Client: My target is the DUF6794 domain-containing protein from Monoglobus pectinilyticus: MNLYSEIENIFPTLESLFSEKDLLKFKNTRIIDLYRYHFGLGTWIRNNLIYPKDSVLCDLFIENGIEQPDDMSSFIIKLFHYYVWNKI

My starting nanobody, numbered sequentially along the chain, is: EVQLVESGGGLVQAGESLRLSCAASGSLSSKRVEGWYRQPPGKQREGVAAIVSDGRKYYAESVKGRFAISKANAKNTVYLQMNSLRPEDTAVYYCKVFQRRQRYWGQGTQVTVSS

Backbone model:
């Protein structure tokens, strides 16, 4: 099981959390400003995808040397931002 | 087992400052993440600030520039310096530690900001 493939599998779910207006705002956010989502989208990611016991995604992050949940969510947000840019 | 004790809350006027402290004890990991969350009256708990084990810091947009998280590793204590306080900062403030895939919460300290 590959970390990147597991992250890609969650992108439709993350997209569904946004209205069209909020997704456009997210798309137009500069990469250096993505930290602004840490306690919004990032909190959702950590609570639903990282913190649950036996999270496969958390295990994959740890196997790849990313052990901090805040870094895990930051990594996912950056990849999701790239996905939104390429899809829309 | 980790125990967390917050202190430093109180009643202040808008524009004033407070410093919260959270003393951690028990079986602590050097890889732990420490943070502050708050629960405003009648609302869900929301994130305020976090400091990861290598010192990187994260802030909620609503507090960035006004609040500063720091830690003293020798004392196992994390701090939240809260400047330019506003009535909307009124909440119970909770310390959080995440380590070894477990979250630990303090009992909270009340911060009330009057206009």
């Amino acid at each position: 099981m590959n970390l990147y493939s597991e992250i890609e599998n969650i992108f439709p779910t993350l997209e569904s959390l946004f209205s069209e207006k909020d997704l456009l705002k997210f798309k137009n956010t500069r990469i250096i400003d993505l930290y602004r989502y840490h306690f919004g989208l990032g909190t959702w990611i950590r609570n639903n995808l990282i913190y649950p016991k036996d999270s496969v995604l958390c295990d994959l992050f740890i196997e790849n040397g990313i052990e901090q949940p805040d870094d895990m969510s930051s990594f996912i947000i950056k990849l999701f931002h790239y996905y939104v840019w390429n899809k829309i | 087992e980790v125990q967390l004790v917050e202190s430093g809350g109180g009643l202040v006027q808008a524009g004033e400052s407070l410093r919260l402290s959270c003393a951690a004890s028990g079986s602590l990991s050097s890889k732990r993440v420490e943070g502050w969350y708050r629960q405003p009256p009648g609302k869900q708990r929301e994130g305020v600030a976090a400091i990861v084990s290598d010192g990187r810091k994260y802030y909620a947009e609503s507090v960035k520039g006004r609040f500063a998280i720091s830690k003293a590793n020798a004392k196992n204590t994390v701090y939240l310096q809260m400047n330019s306080l506003r009535p909307e900062d009124t909440a119970v403030y909770y310390c959080k530690v995440f380590q070894r895939r477990q979250r630990y919460w303090g009992q909270g300290t009340q911060v009330t900001v009057s206009s």

Consultant: The structures and binding effects I describe are model predictions, not experimental findings.

Client: The first candidate is S53H/Y58R/R103T, in the nanobody's CDR2 and CDR3 loops. If it carried these, would binding get stronger?

Consultant: The starting design, our reference, has no reliable pose, so the old residues have no assignable contacts. And no, predicted binding weakens instead. The candidate has no reliable pose either, so contacts cannot explain the loss.

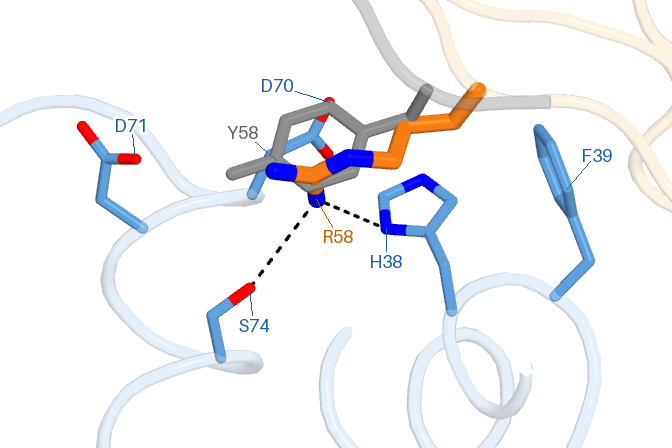
Y58R near target His38, Phe39 and Asp71, with the old side chain gray, the new one orange and target residues blue. The close-ups each come from a single predicted structure, whose polar contacts are dashed; only those that persist from model to model count as bonds in the text.

Client: Would you keep or drop R56N/F98L, in CDR2 and CDR3, where neither old residue has a known partner?

Consultant: Drop it; predicted binding suffers. It removes a positive charge and an aromatic ring, but with the placement still uncertain, I cannot blame either.

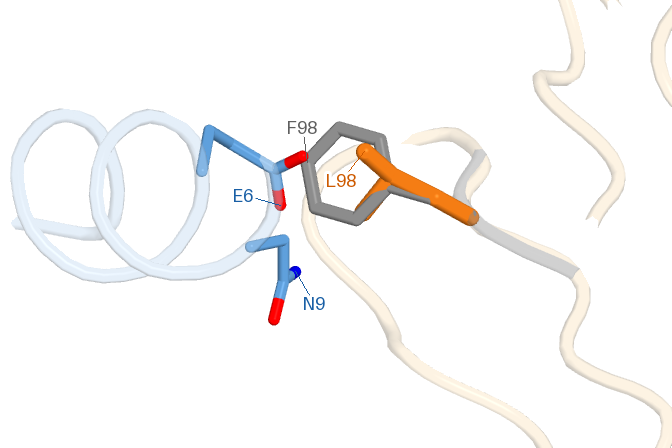
F98L near target Glu6 and Asn9, with the old binder laid onto the new pose.

Client: What's the verdict on F98P alone, at that same unplaced phenylalanine?

Consultant: Unfavorable: weaker predicted binding, with no trustworthy pose. Proline removes the ring and restricts the backbone, and either effect might hurt CDR3.

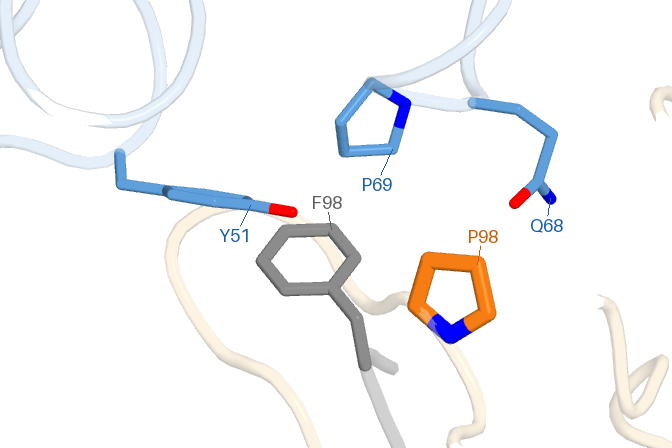
F98P near target Tyr51, Gln68 and Pro69.

Client: What would you expect from V52A/S53F/R101V? These CDR2 and CDR3 residues also lack established contacts.

Consultant: Probably weaker binding. The candidate redistributes bulk in CDR2 and removes a CDR3 charge, but yields no dependable interface to interpret.

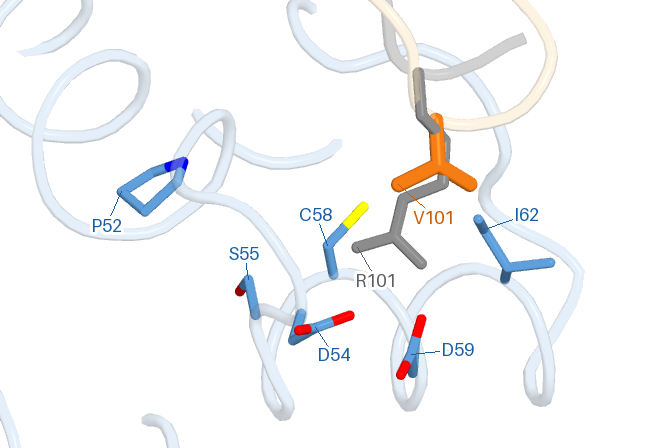
R101V near target Cys58, Asp59 and Ile62.

Client: What happens if we go with S53G/R56Y/R103G, in the same unplaced loops?

Consultant: Predicted binding gets weaker, and the pose stays unresolved. Two glycines could loosen the loops, and two arginines are gone, though neither explanation is tested separately.

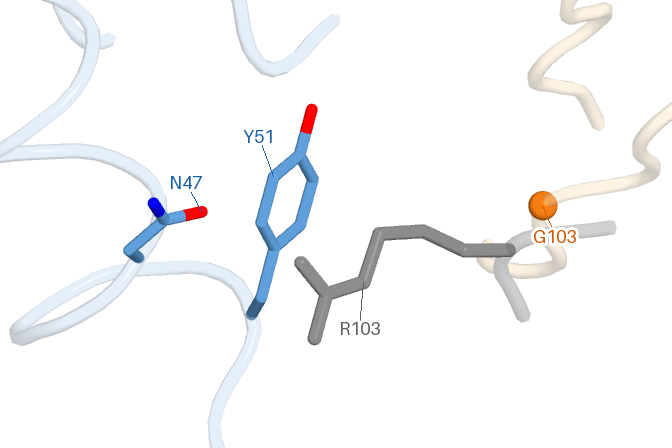
R103G near target Asn47 and Tyr51.

Client: Would D54N/R101G strengthen binding? It removes a charge from each of those loops, neither with a known partner.

Consultant: No, binding is expected to weaken. The net charge is unchanged, so where the charges sit may matter, or glycine's flexibility may. No credible pose emerges to settle it.

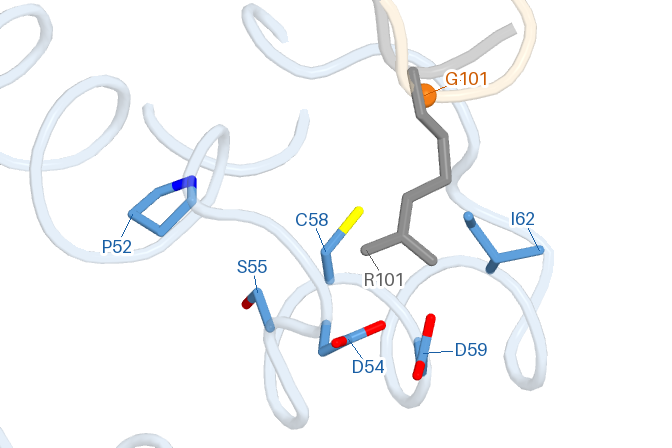
R101G near target Cys58, Asp59 and Ile62.

Client: Keep or drop Y59W/R101M, again at CDR2 and CDR3 positions with undefined contacts?

Consultant: Drop it; modelled binding suffers. Methionine keeps much of arginine's length without its charge, and tryptophan enlarges the ring, but the binder still finds no convincing placement.

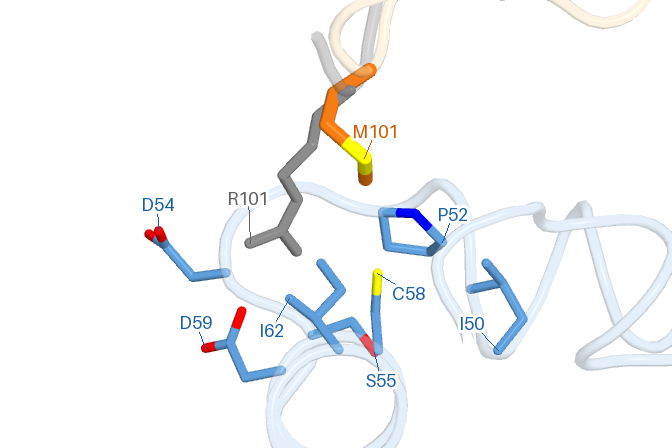
R101M near target Pro52, Cys58 and Asp59.

Client: And your verdict on Y58R/R101I, with both old residues still unplaced?

Consultant: Unfavorable: weaker computed binding and an uncertain pose. Every candidate replacing binder Arg101 has fared worse, which hints that it is useful, although each carries other substitutions.

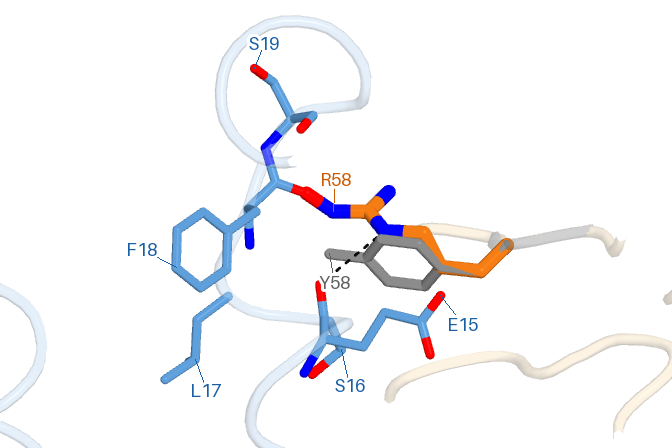
Y58R near target Glu15, Leu17 and Phe18, with the old binder laid onto the new pose.

Client: What should I expect from K31F/A50M/V52N, at CDR1 and CDR2 residues with no assigned contacts?

Consultant: Probably nothing; predicted binding is about the same. The larger side chains bring no reliable pose, so the starting design remains the reference.

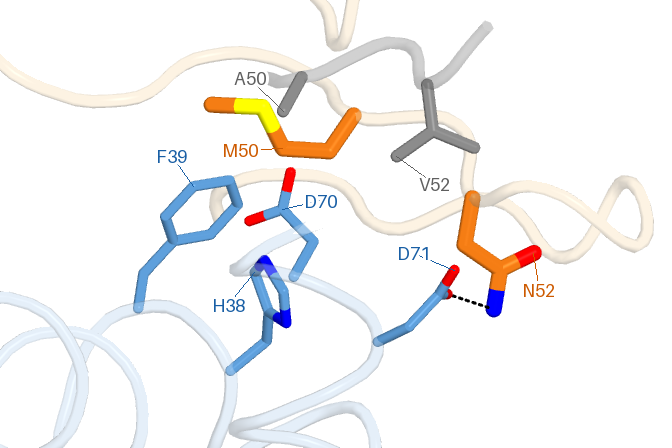
A50M/V52N near target His38, Phe39, Asp70 and Asp71.

Client: What happens with K31Y/K96W/R103P, replacing three positive residues of unknown contacts in CDR1 and CDR3?

Consultant: Predicted binding gets weaker. Losing that much charge or putting proline in CDR3 could be responsible, but the placement is too doubtful to say.

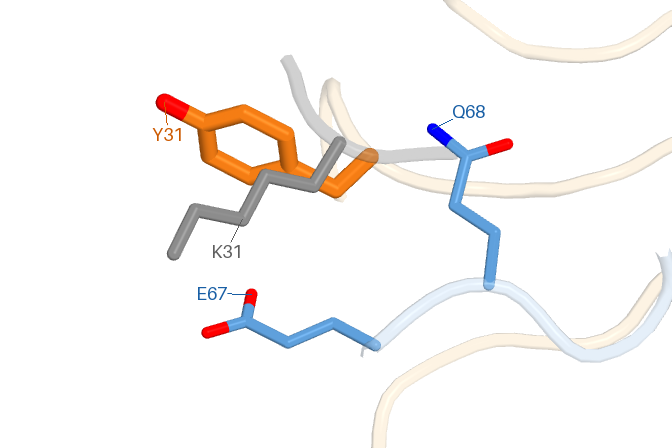
K31Y near target Glu67 and Gln68.

Client: If the binder carried R32Y, at a CDR1 arginine with no established partner, would binding get stronger?

Consultant: Yes, it is predicted to, and a credible pose appears. Tyr32 rests against target Gln68. A flat, fairly rigid ring plausibly suits that glutamine better than a flexible charged chain. This single substitution earns the credit and gives us a new reference.

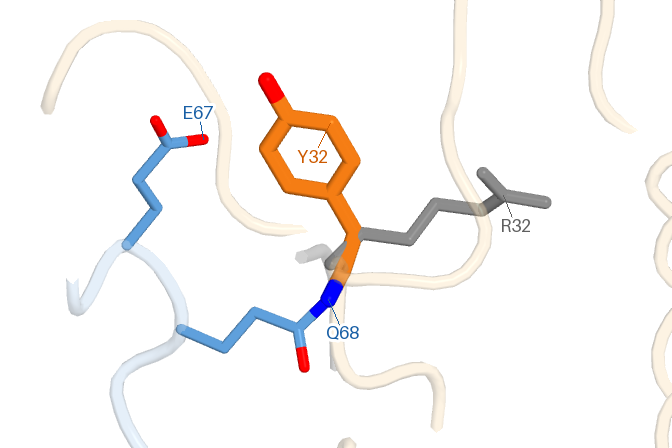
R32Y near target Glu67 and Gln68, with the old binder laid onto the new pose.

Client: Keep or drop Y58Q/F98E? In the reference, binder Tyr58 in CDR2 lies against target Tyr35 and His38, while Phe98 in CDR3 meets target Tyr51, Cys58 and Pro69.

Consultant: Drop it; predicted binding suffers badly, and the pose is no longer reliable. Flexible polar side chains probably cannot replace the packing of those two rings, though I cannot divide the loss between them.

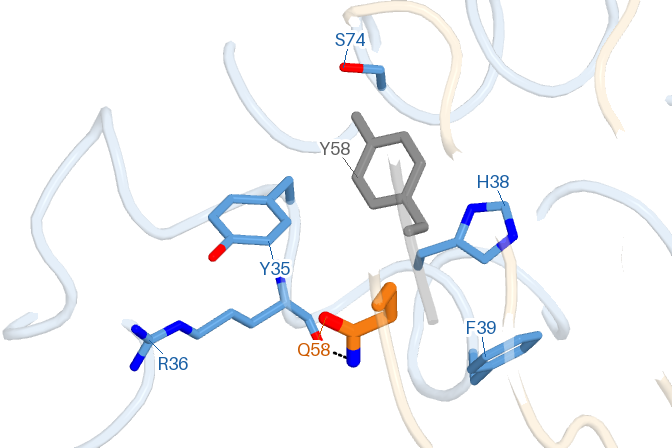
Y58Q near target Tyr35, His38 and Phe39.

Client: What's the verdict on K31R/K57T? Binder Lys31 in CDR1 just grazes target Gln68, and Lys57 in CDR2 has no lasting contact.

Consultant: Favorable: stronger predicted binding, so this becomes the reference. Arg31 still only brushes target Gln68, and Thr57 holds nothing steadily. The new contacts come from binder Glu34, which hydrogen-bonds to target Tyr51 and packs against Pro69. That suggests a small repositioning, attributable to neither substitution alone.

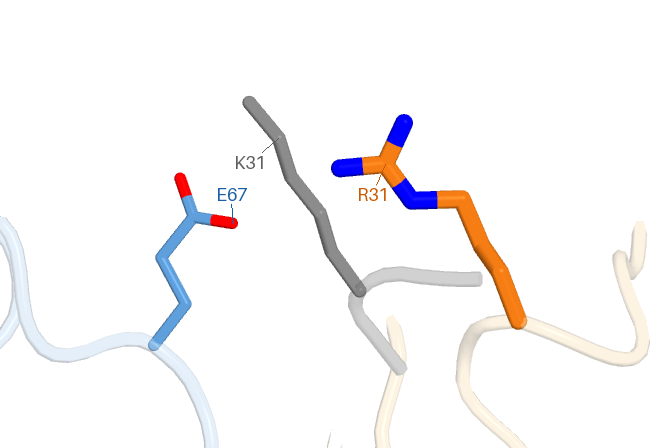
K31R near target Glu67, with the old binder laid onto the new pose.

Client: What would you expect from D54S/F98Y/Q102E? Binder Phe98 sits against target Tyr51, Cys58 and Pro69; Asp54 in CDR2 and Gln102 in CDR3 make no consistent contact.

Consultant: Probably stronger binding, and all three are carried forward. Glu102 forms a salt bridge with target Lys53. Tyr98 keeps the packing on target Tyr51 and Pro69 but loses Cys58, and Ser54 has no steady partner. Elsewhere, binder Ser53 hydrogen-bonds to target Gln68, while binder Tyr58 gains packing on target Asp70 and a hydrogen bond to Asp71.

Binder Glu34 loses its recent contacts, but also an unfavorable closeness to the like-charged target Asp70. Better charge matching is a plausible reason for the gain, though no substitution is isolated.

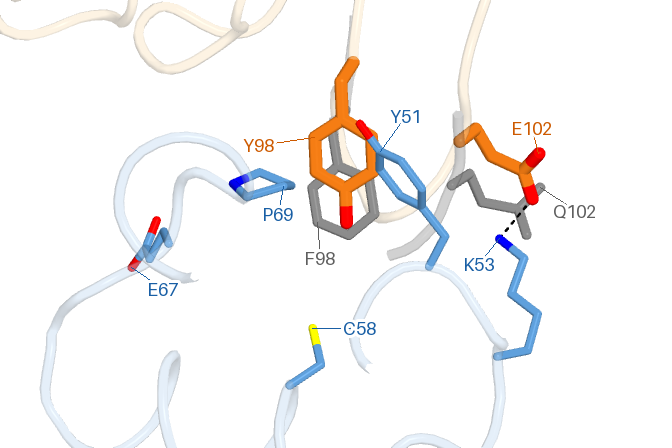
F98Y/Q102E near target Tyr51, Lys53 and Pro69.

Client: What happens if we go with S29A/E34M? Neither CDR1 residue touches the target steadily now.

Consultant: Predicted binding gets far weaker, and the pose becomes uncertain. No direct contact of either residue explains this. The pair might disturb the shape of CDR1.

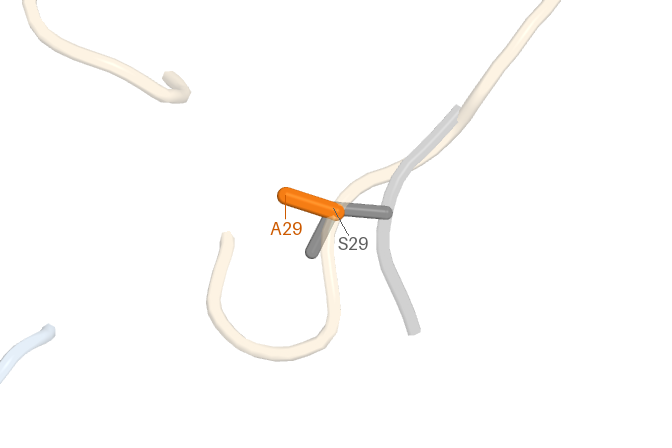
S29A, with the variant laid onto the earlier design's pose and no target residue close enough to draw.

Client: Would L28I/E34M make binding stronger? These CDR1 residues likewise lack steady target contacts.

Consultant: Yes, far stronger in the predictions, making this the reference. Neither Ile28 nor Met34 contacts the target consistently. Binder framework residue Tyr37 gains packing on target Phe39, while binder Val52 loses target Asp71 and Ser53 loses its hydrogen bond to target Gln68.

Those shifts hardly explain so large a gain. Branched isoleucine might reshape the loop, or removing Glu34's charge might ease the approach to an acidic patch. Since the previous candidate also has E34M, that substitution is not sufficient in every setting: S29A may be harmful, L28I helpful, or both.

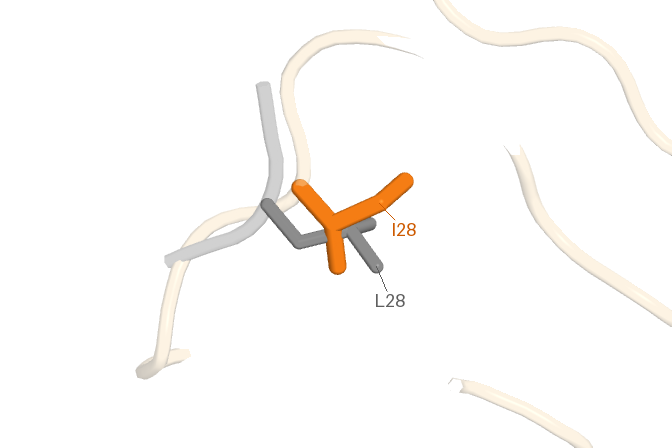
L28I, with no target residue close enough to draw.

Client: Keep or drop Y58T/E102W? Binder Tyr58 packs against target His38, Asp70 and Ser74 and hydrogen-bonds to Asp71; Glu102 pairs with target Lys53.

Consultant: Drop it; predicted binding suffers severely, and no dependable pose remains. Threonine has a hydroxyl but lacks tyrosine's reach and broad face, and tryptophan cannot form the salt bridge. Either loss could be responsible.

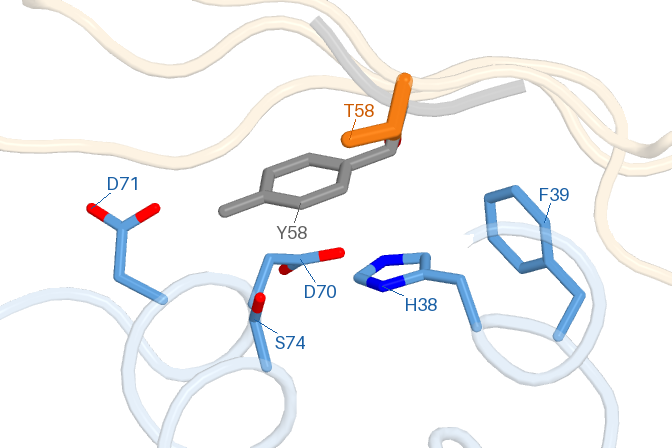
Y58T near target His38, Asp70, Asp71 and Ser74, with the variant laid onto the earlier design's pose.

Client: Which design is best overall?

Consultant: The one carrying L28I/K31R/R32Y/E34M/D54S/K57T/F98Y/Q102E. It is predicted to bind far better than the starting design, with a confidently modelled interface.

Its sequence is: EVQLVESGGGLVQAGESLRLSCAASGSISSRYVMGWYRQPPGKQREGVAAIVSSGRTYYAESVKGRFAISKANAKNTVYLQMNSLRPEDTAVYYCKVYQRRERYWGQGTQVTVSS

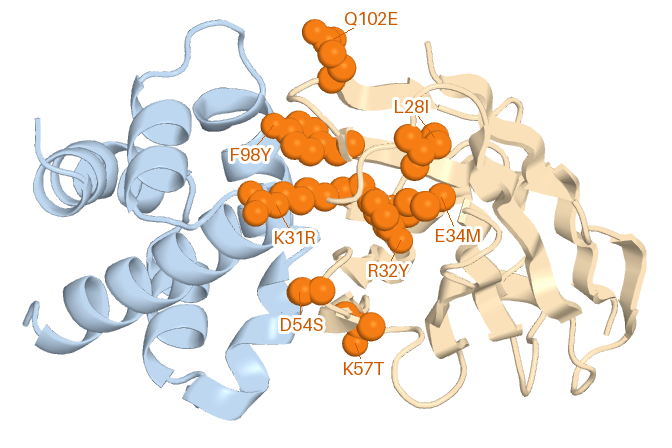
The whole final complex, with the target pale blue, the binder pale orange and side chains that differ from the start as orange spheres.

Client: So what does this target want from a binder?

Consultant: The predictions favor aromatic packing supported by matched charges. Binder position 58 suits a tyrosine, whose ring covers target His38, Asp70 and Ser74 while it hydrogen-bonds to Asp71. Position 98 suits an aromatic ring against target Tyr51 and Pro69. Binder Lys96 hydrogen-bonds to that same Tyr51, and Arg103 packs against it.

The modelled salt bridges call for positive side chains facing the target's acids: binder Arg31 with target Glu67, Arg56 with Asp71, and Arg101 with Asp59, the last also packing on target Cys58. Negative side chains suit its basic residues: binder Glu102 with target Lys53, and framework Glu61 with target Arg36. Binder Val33 and Val52 supply small nonpolar surfaces against target Gln68, while framework Tyr37 and Lys64 rest on target Phe39 and Tyr35, respectively.

In CDR1, the predictions favor Tyr32, although it is not among the final contacts, and Ile28 together with Met34, apparently for indirect reasons. They argue against proline at binder position 98 and against pairing Ala29 with Met34. Less firmly, because the evidence comes from combined substitutions, they discourage giving up the rings at 58 and 98, stripping the arginines from CDR3, or placing an acid beside target Asp70.